An aspartate in a loop of the target, with two phenylalanines following it in the chain, marks this site. Beside it, strands offer hydrophobic side chains mixed with lysine and arginine. The target is an archaeal lipoate–protein ligase, possibly just one domain of it, and the binder is an antibody Fv.

Target: MKNIKEVNGYSVGEIKASKYLRVVLRKKDDNVIEDIKIIGDFFAFPESAVDSLEDDLKGKTLEEALNIVEGYDVIFTGITKEDLKNAIKQAFKGGKNL

Starting binder: VH: EVQLEQSGAELMKPGASVKISCKATGYTFTNRLIEWIKQRPGHSLEWIGEIIVGFGIAYYNEKVKGKVTFTADASSNTAYMQLSSLTSEDSAVYYCARRRFGLNYWGQGTTLTVSS VL: DIELTQSPATLSVTPGDSVSLSCRASQSISNFLHWYQQKSHESPRLLIKYASESASGIPSRFSGSGSGTDFTLSINSVETEDFGVYFCQQALSIPLTFGGGTKLDIK

Modelled complex:
């Protein structure tokens, strides 16, 4: 886990899934997701599901976000929902170390 | 059909600054990683850093801290790299590349020559 | 930083020969290794992703193997168009790093 520097108040969760996965988020009041991006080497079905998921995660607490991911109507290849949940947890705890 | 078109060769004097552009066509620019790579003659490829387009979040190799600034303009699908306080060690070919399942698309390269 | 050591530095072959290029990582990178080909005066081209997966449009004579610290790019029956420099690159963590390259000379 090496020297990814935060910029503009965003925190990063990066885990070593079967392929590359990074979650970048900004927290509001240390409690809720203000903005989030999910980046990585994966495919999603339907293709729009990642953008929809990012939108649905805004305004959510960590526990709410993990529940949303678990129940989301999306099929991933390259990563799993568990991988994504772990990356979100890492990013929510303020970044580089879990 | 994905293409990354870089700005043309630059001849610069020591101490100057230069801005190299990388325009993406054939793919949605936002939510993608653009990597910047330096290649000097007789040296290996060197990762300079990356930018997450859409968030404007950049990560830099510690070796170039204070030398390099990345920006992006999502409306024009263009990423930029600015190098400051140029020295002869900055003479190289500079590439931009998209990172998705490896560096799967590369720009044609921009040759920077810094001469006294 | 994760260092990648490529060997040999130069490899001279006759078209039709089969060859293997080595890349060794300073620590385990699982399968997060990519291979690139760079011909004279051209940008690098992605050949193999994640150690063993062929990139789009790459001839089947190119294949990759390995995981952890030891990786191999194999070229079965080298063609004259294959000369150039081959780089490995780790994608596990930033800073992303490249090997020093192996130059393949066709003779």

All structures and binding effects here come from computation, not experiment. Numbering runs sequentially along each chain. Mutated residues belong to the binder's heavy or light chain, and the partners they touch belong to the target. Each step modifies the template, the best design so far.

Step 1 combines heavy-chain G102R with light-chain Y50W+I94F. G102 grazes D41, and I94 grazes R22. Y50, in CDR-L2, lies against K19 and D41, hydrogen-bonding to D41 and the Y20 backbone. Following these mutations, the complex shows greatly impaired predicted binding. No reliable pose emerges. All three side chains grow, so crowding is plausible.

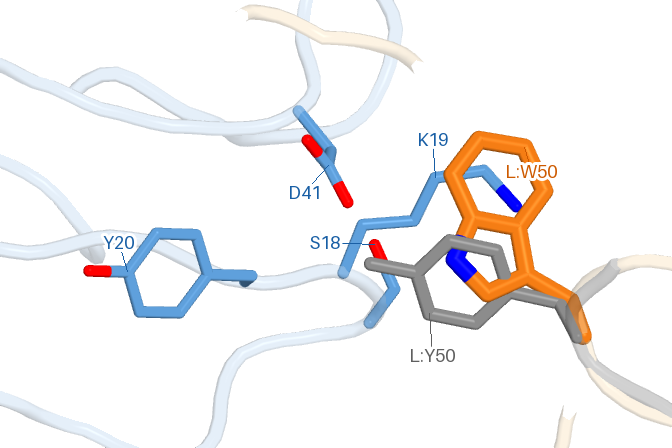
Light-chain Y50W, overlaid on the earlier pose, near target K19, Y20 and D41, with old side chain gray, new orange and target residues blue. In every panel, a dashed line is a polar contact in that particular model; the text goes by what most predictions agree on, which may be fewer bonds.

Step 2 scores heavy-chain I52T+F55W with light-chain Y50K. In CDR-H2, I52 touches I39, while F55 spreads over Y10, V24, D35, I36 and K37. Y50 holds the D41 loop. Predicted verdict: a large loss. The binding geometry is uncertain, though lysine at light-chain 50 could be repelled by target K19.

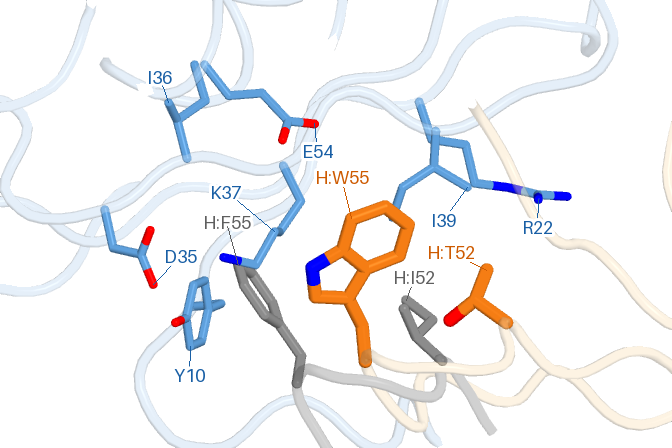
Heavy-chain F55W+I52T near target Y10, K37 and I39.

Step 3 is heavy-chain L33F+Y59R with light-chain Y50Q. L33, in CDR-H1, rests on Y20 and I39, Y59 on V12, and Y50 on K19 and D41. According to the prediction, the binder becomes far worse at holding the target. It cannot be placed with confidence. Replacing Y50 is common to the losses so far, but other mutations always accompany it.

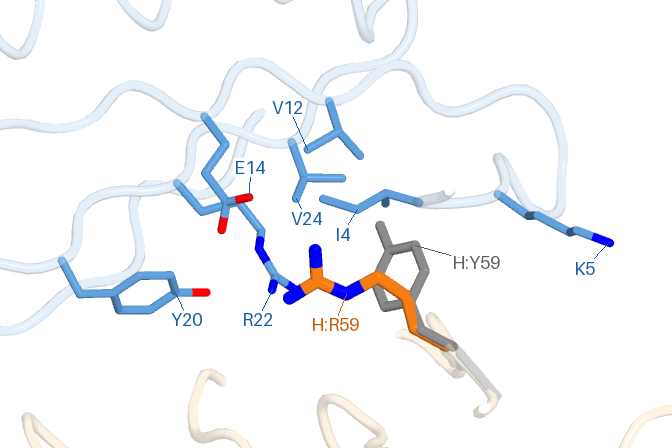
Heavy-chain Y59R, overlaid on the earlier pose, near target V12, R22 and V24.

Step 4 makes heavy-chain R100I+F101R in CDR-H3. R100 hydrogen-bonds to the F42 backbone. F101 nestles among K19, D41, F42 and F43, its backbone bonding to D41. Introduced into this binder, the pair is a predicted setback. I100 cannot make arginine's hydrogen bond and only brushes D41. R101 adds a bond to the D41 backbone but loses K19 and F42, and heavy-chain R32 now sits near the like-charged K37. Losing hold of F42 may contribute.

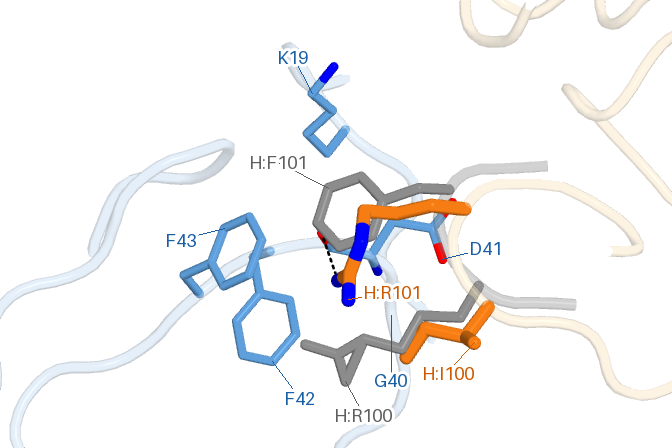
Heavy-chain F101R+R100I near target D41, F42 and F43.

Step 5, heavy-chain F55G, removes the ring covering the patch around Y10, V24 and K37. Computed for F55G: essentially unaltered binding. Glycine makes no lasting contact, heavy-chain R100 gains F43, and light-chain L92 loses its side-on contact with K16. The ring's broad footprint apparently contributes little overall. The template stays.

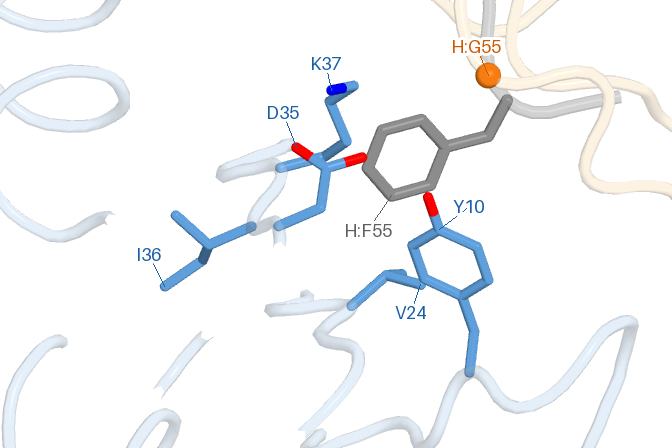
Heavy-chain F55G near target Y10, V24 and K37.

Step 6 joins heavy-chain L33N+F55V to light-chain Y50F. L33 touches Y20 and I39, F55 covers the Y10 patch, and Y50 bonds to D41 and Y20. With these applied, binding is presumably much reduced. No dependable pose results. Since F55 can be dropped, the missing tyrosine hydroxyl or a polar asparagine against I39 seems a likelier cause.

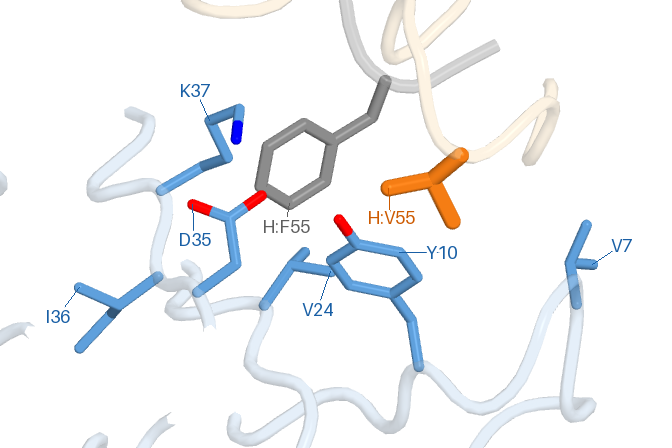
Heavy-chain F55V near target Y10, V24 and K37.

Step 7 is light-chain N31D, at a CDR-L1 residue that skims S18. Following N31D, the complex shows roughly unchanged predicted binding. Aspartate finds no steady partner, and heavy-chain F101 slips off K19. The position seems too peripheral for its charge to help, and the template keeps asparagine.

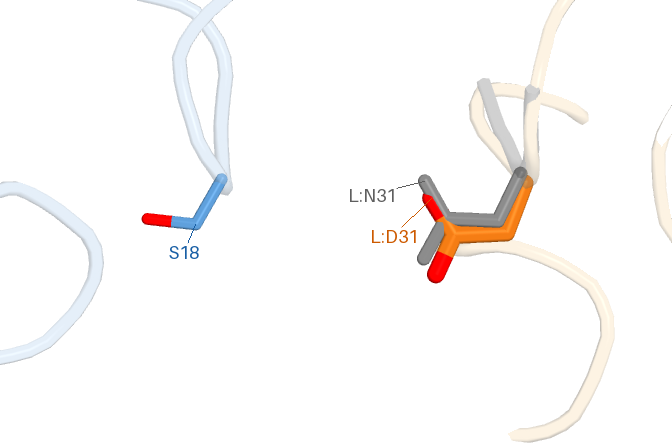
Light-chain N31D beside target S18.

Step 8 scores heavy-chain Y59D with light-chain Y50S, replacing the rings against V12 and against K19 and D41, respectively. Predicted verdict: a large loss. The model settles on no trustworthy arrangement. Both short, polar replacements would probably leave nonpolar surface uncovered.

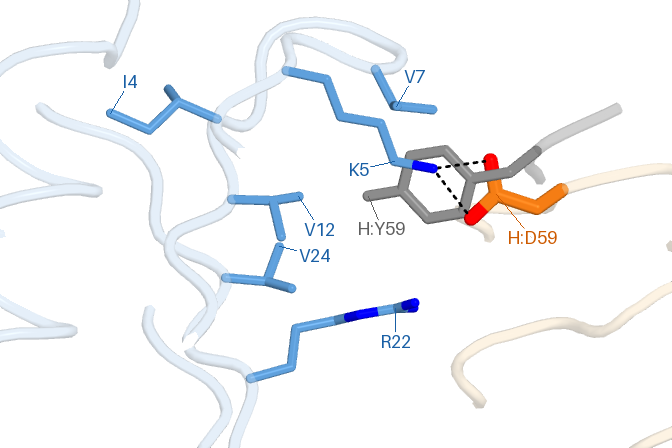
Heavy-chain Y59D near target V7, V12 and R22.

Step 9 pairs heavy-chain F55L, on the Y10 patch, with light-chain Y50F, at the hydrogen bonds to D41 and Y20. The prediction makes this binder far worse at holding the target, again without a credible pose. Phenylalanine keeps the ring but lacks the hydroxyl, suggesting that this group matters, although F55L is not tested alone.

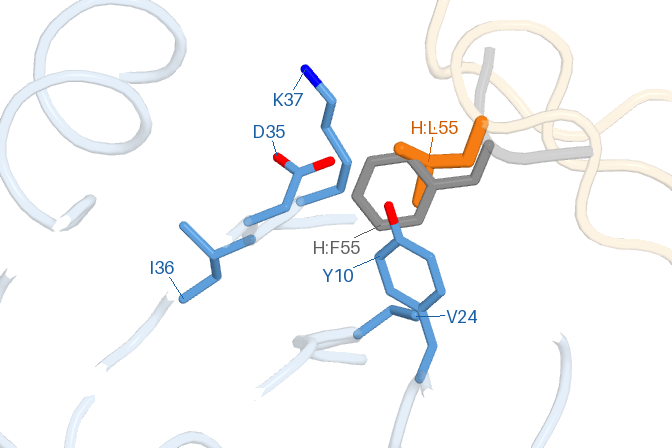
Heavy-chain F55L near target Y10, V24 and K37.

Step 10 is heavy-chain L33F+Y59N+F101L. L33 meets Y20 and I39, Y59 meets V12, and F101 lies along the D41 loop. Together, these are a setback for predicted binding. F33 touches R22 and I39, N59 only skims I4, K5 and R22, and L101 loses F42. New hydrogen bonds from heavy-chain G56 to N8 and R100 to G40 do not compensate, perhaps because two aromatic rings are gone.

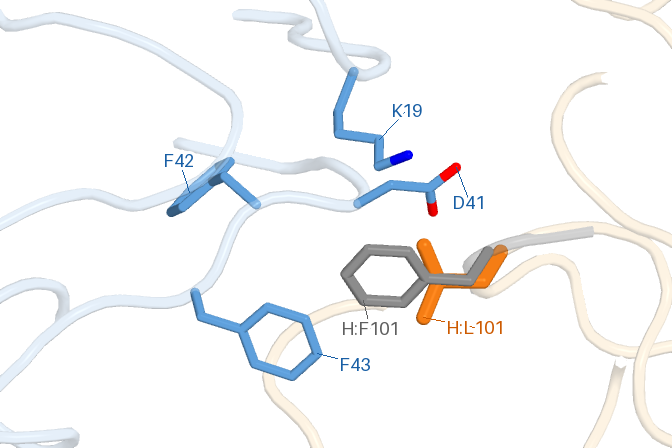
Heavy-chain F101L near target D41, F42 and F43.

Step 11 makes heavy-chain F55L+G102V, where F55 covers the Y10 patch and G102 lightly touches D41. Computed for the pair: much weaker binding. The pose is unresolved, even with light-chain Y50 intact. Branched valine may distort a CDR-H3 turn that suits glycine, though F55L could share the blame.

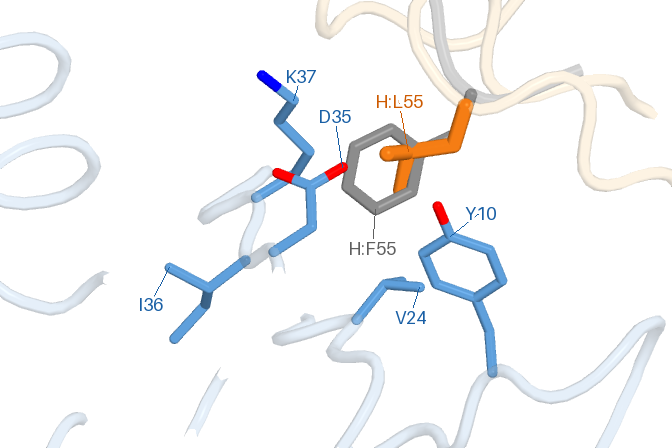
Heavy-chain F55L near target Y10, D35 and K37.

Step 12 is heavy-chain L33F+I57L+Y59W. L33 contacts Y20 and I39, I57 contacts V7 and Y10, and Y59 contacts V12. With these applied, binding is presumably enhanced. F33 adds R22, L57 keeps only Y10, and W59 spans V7, V12 and V24. Heavy-chain R99 gains a hydrogen bond to Y20, while F101 leaves K19. Larger rings plausibly cover the strands better, but no mutation earns individual credit, and L33F also appears in losing variants. This becomes the template.

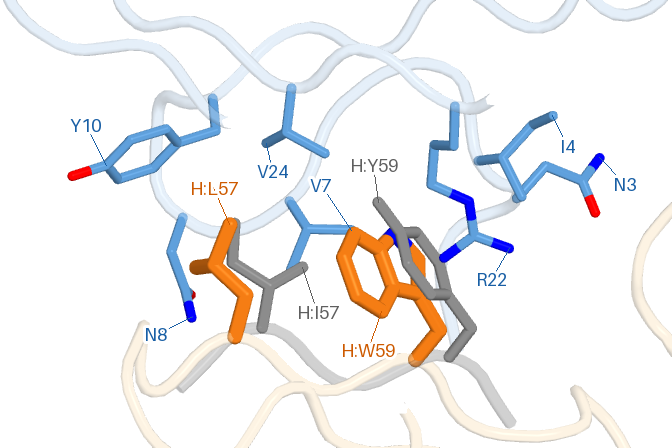
Heavy-chain Y59W+I57L near target V7, Y10 and V24.

Step 13 is heavy-chain F101H, at the ring now touching D41, F42 and F43. Following F101H, the complex shows impaired predicted binding. Histidine adds a hydrogen bond to the D41 backbone but loses F42, and heavy-chain R100 loses its bond to F42 too. Arginine, leucine and histidine at 101 all give up F42, suggesting that this spot prefers a large nonpolar ring.

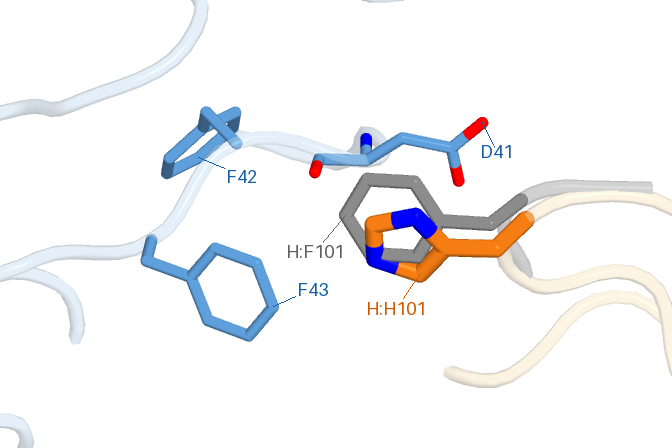
Heavy-chain F101H near target D41, F42 and F43.

Step 14 scores heavy-chain R32N+F55I. R32 just reaches I39, and F55 lies over Y10, V24, D35 and K37. Predicted verdict: a gain. N32 has no steady contact, and I55 keeps Y10 and K37. Elsewhere in the heavy chain, N31 bonds to E54, I52 reaches V24 and L57 regains V7, while W59 leaves V7 and V12 and R99 loses its bond to Y20. Removing positive charge near K37 may help, as may resettling around the smaller isoleucine. Both mutations enter the template.

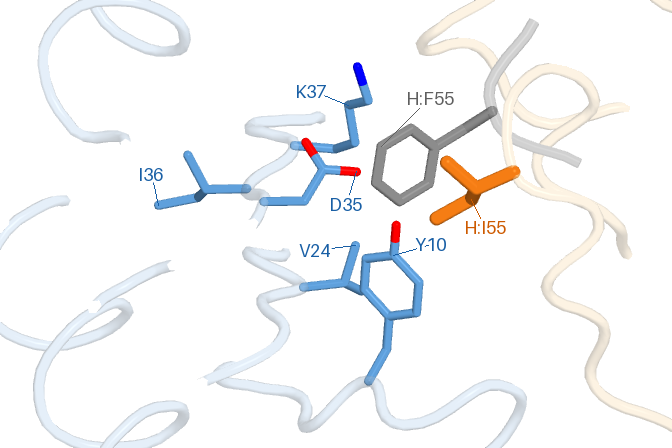
Heavy-chain F55I near target Y10 and K37.

Step 15 is light-chain L92F in CDR-L3, where leucine leans on K16 and bonds to it through the backbone. According to the prediction, L92F makes the binder better at holding the target. Phenylalanine keeps both interactions, while heavy-chain R99 moves off Y20. The contacts do not explain the gain, though a flat ring may cover lysine's aliphatic stem better. L92F joins the template.

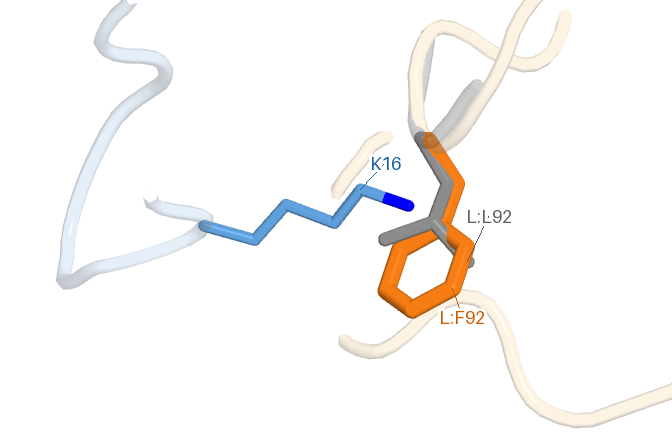
Light-chain L92F beside target K16.

Step 16 is heavy-chain G102N, at the glycine bordering D41. Introduced into this binder, it is a predicted setback. N102 contacts D41 and bonds to it backbone to backbone, and heavy-chain N31 and R100 engage D51. However, F101 lets go of D41 and R100 loses its bond to F42. A side chain here seems to shift CDR-H3, consistent with the losses involving arginine and valine.

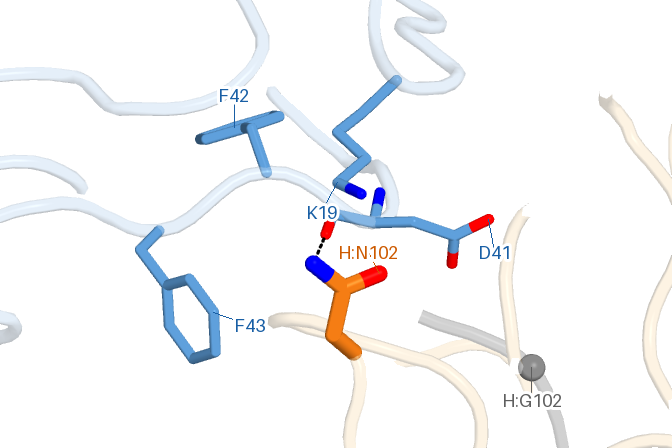
Heavy-chain G102N, with the old binder overlaid on the new pose, near target D41, F42 and F43.

The best design comes from step 15 and carries heavy-chain R32N+L33F+F55I+I57L+Y59W with light-chain L92F. Its interface is confidently modelled, and its predicted binding is far better than the starting binder's.

Final binder: VH: EVQLEQSGAELMKPGASVKISCKATGYTFTNNFIEWIKQRPGHSLEWIGEIIVGIGLAWYNEKVKGKVTFTADASSNTAYMQLSSLTSEDSAVYYCARRRFGLNYWGQGTTLTVSS VL: DIELTQSPATLSVTPGDSVSLSCRASQSISNFLHWYQQKSHESPRLLIKYASESASGIPSRFSGSGSGTDFTLSINSVETEDFGVYFCQQAFSIPLTFGGGTKLDIK

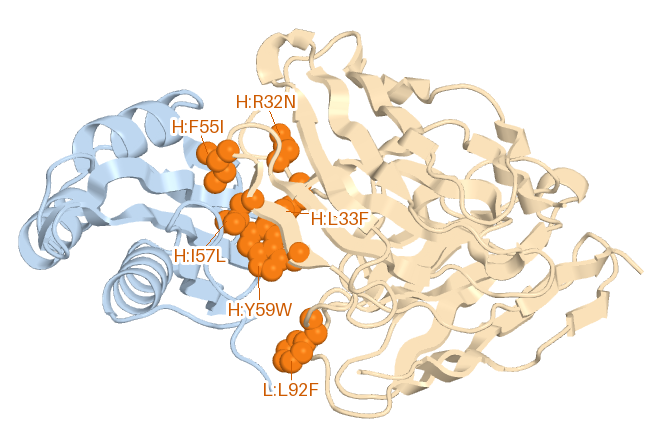
The final complex, with target pale blue, binder pale orange and side chains changed from the start as orange spheres.

The predictions favor preserving the grip on the target's D41 loop: light-chain tyrosine 50 bonding to D41 and Y20, and heavy-chain arginine 100, phenylalanine 101 and glycine 102 alongside D41 to F43. Salt bridges from heavy-chain E50 to R22 and light-chain E53 to K19 persist, though neither is tested.

Over the strands, they favor heavy-chain aromatics at 33, against R22 and I39, and at 59, against R22, V24 and nearby L98. Aliphatic residues at 52, 55 and 57 cover V7, Y10, V24, K37 and I39, with neutral asparagine at 32. These preferences rest on combined mutations, whereas the benefit of light-chain phenylalanine 92 against K16 is isolated.

They argue against replacing light-chain Y50, although it never changes alone, and against polar substitutes at heavy-chain 59 or 101 or any of the tested side chains at 102. Extra hydrogen bonds do not appear to repay a loosened hold on D41 and F42.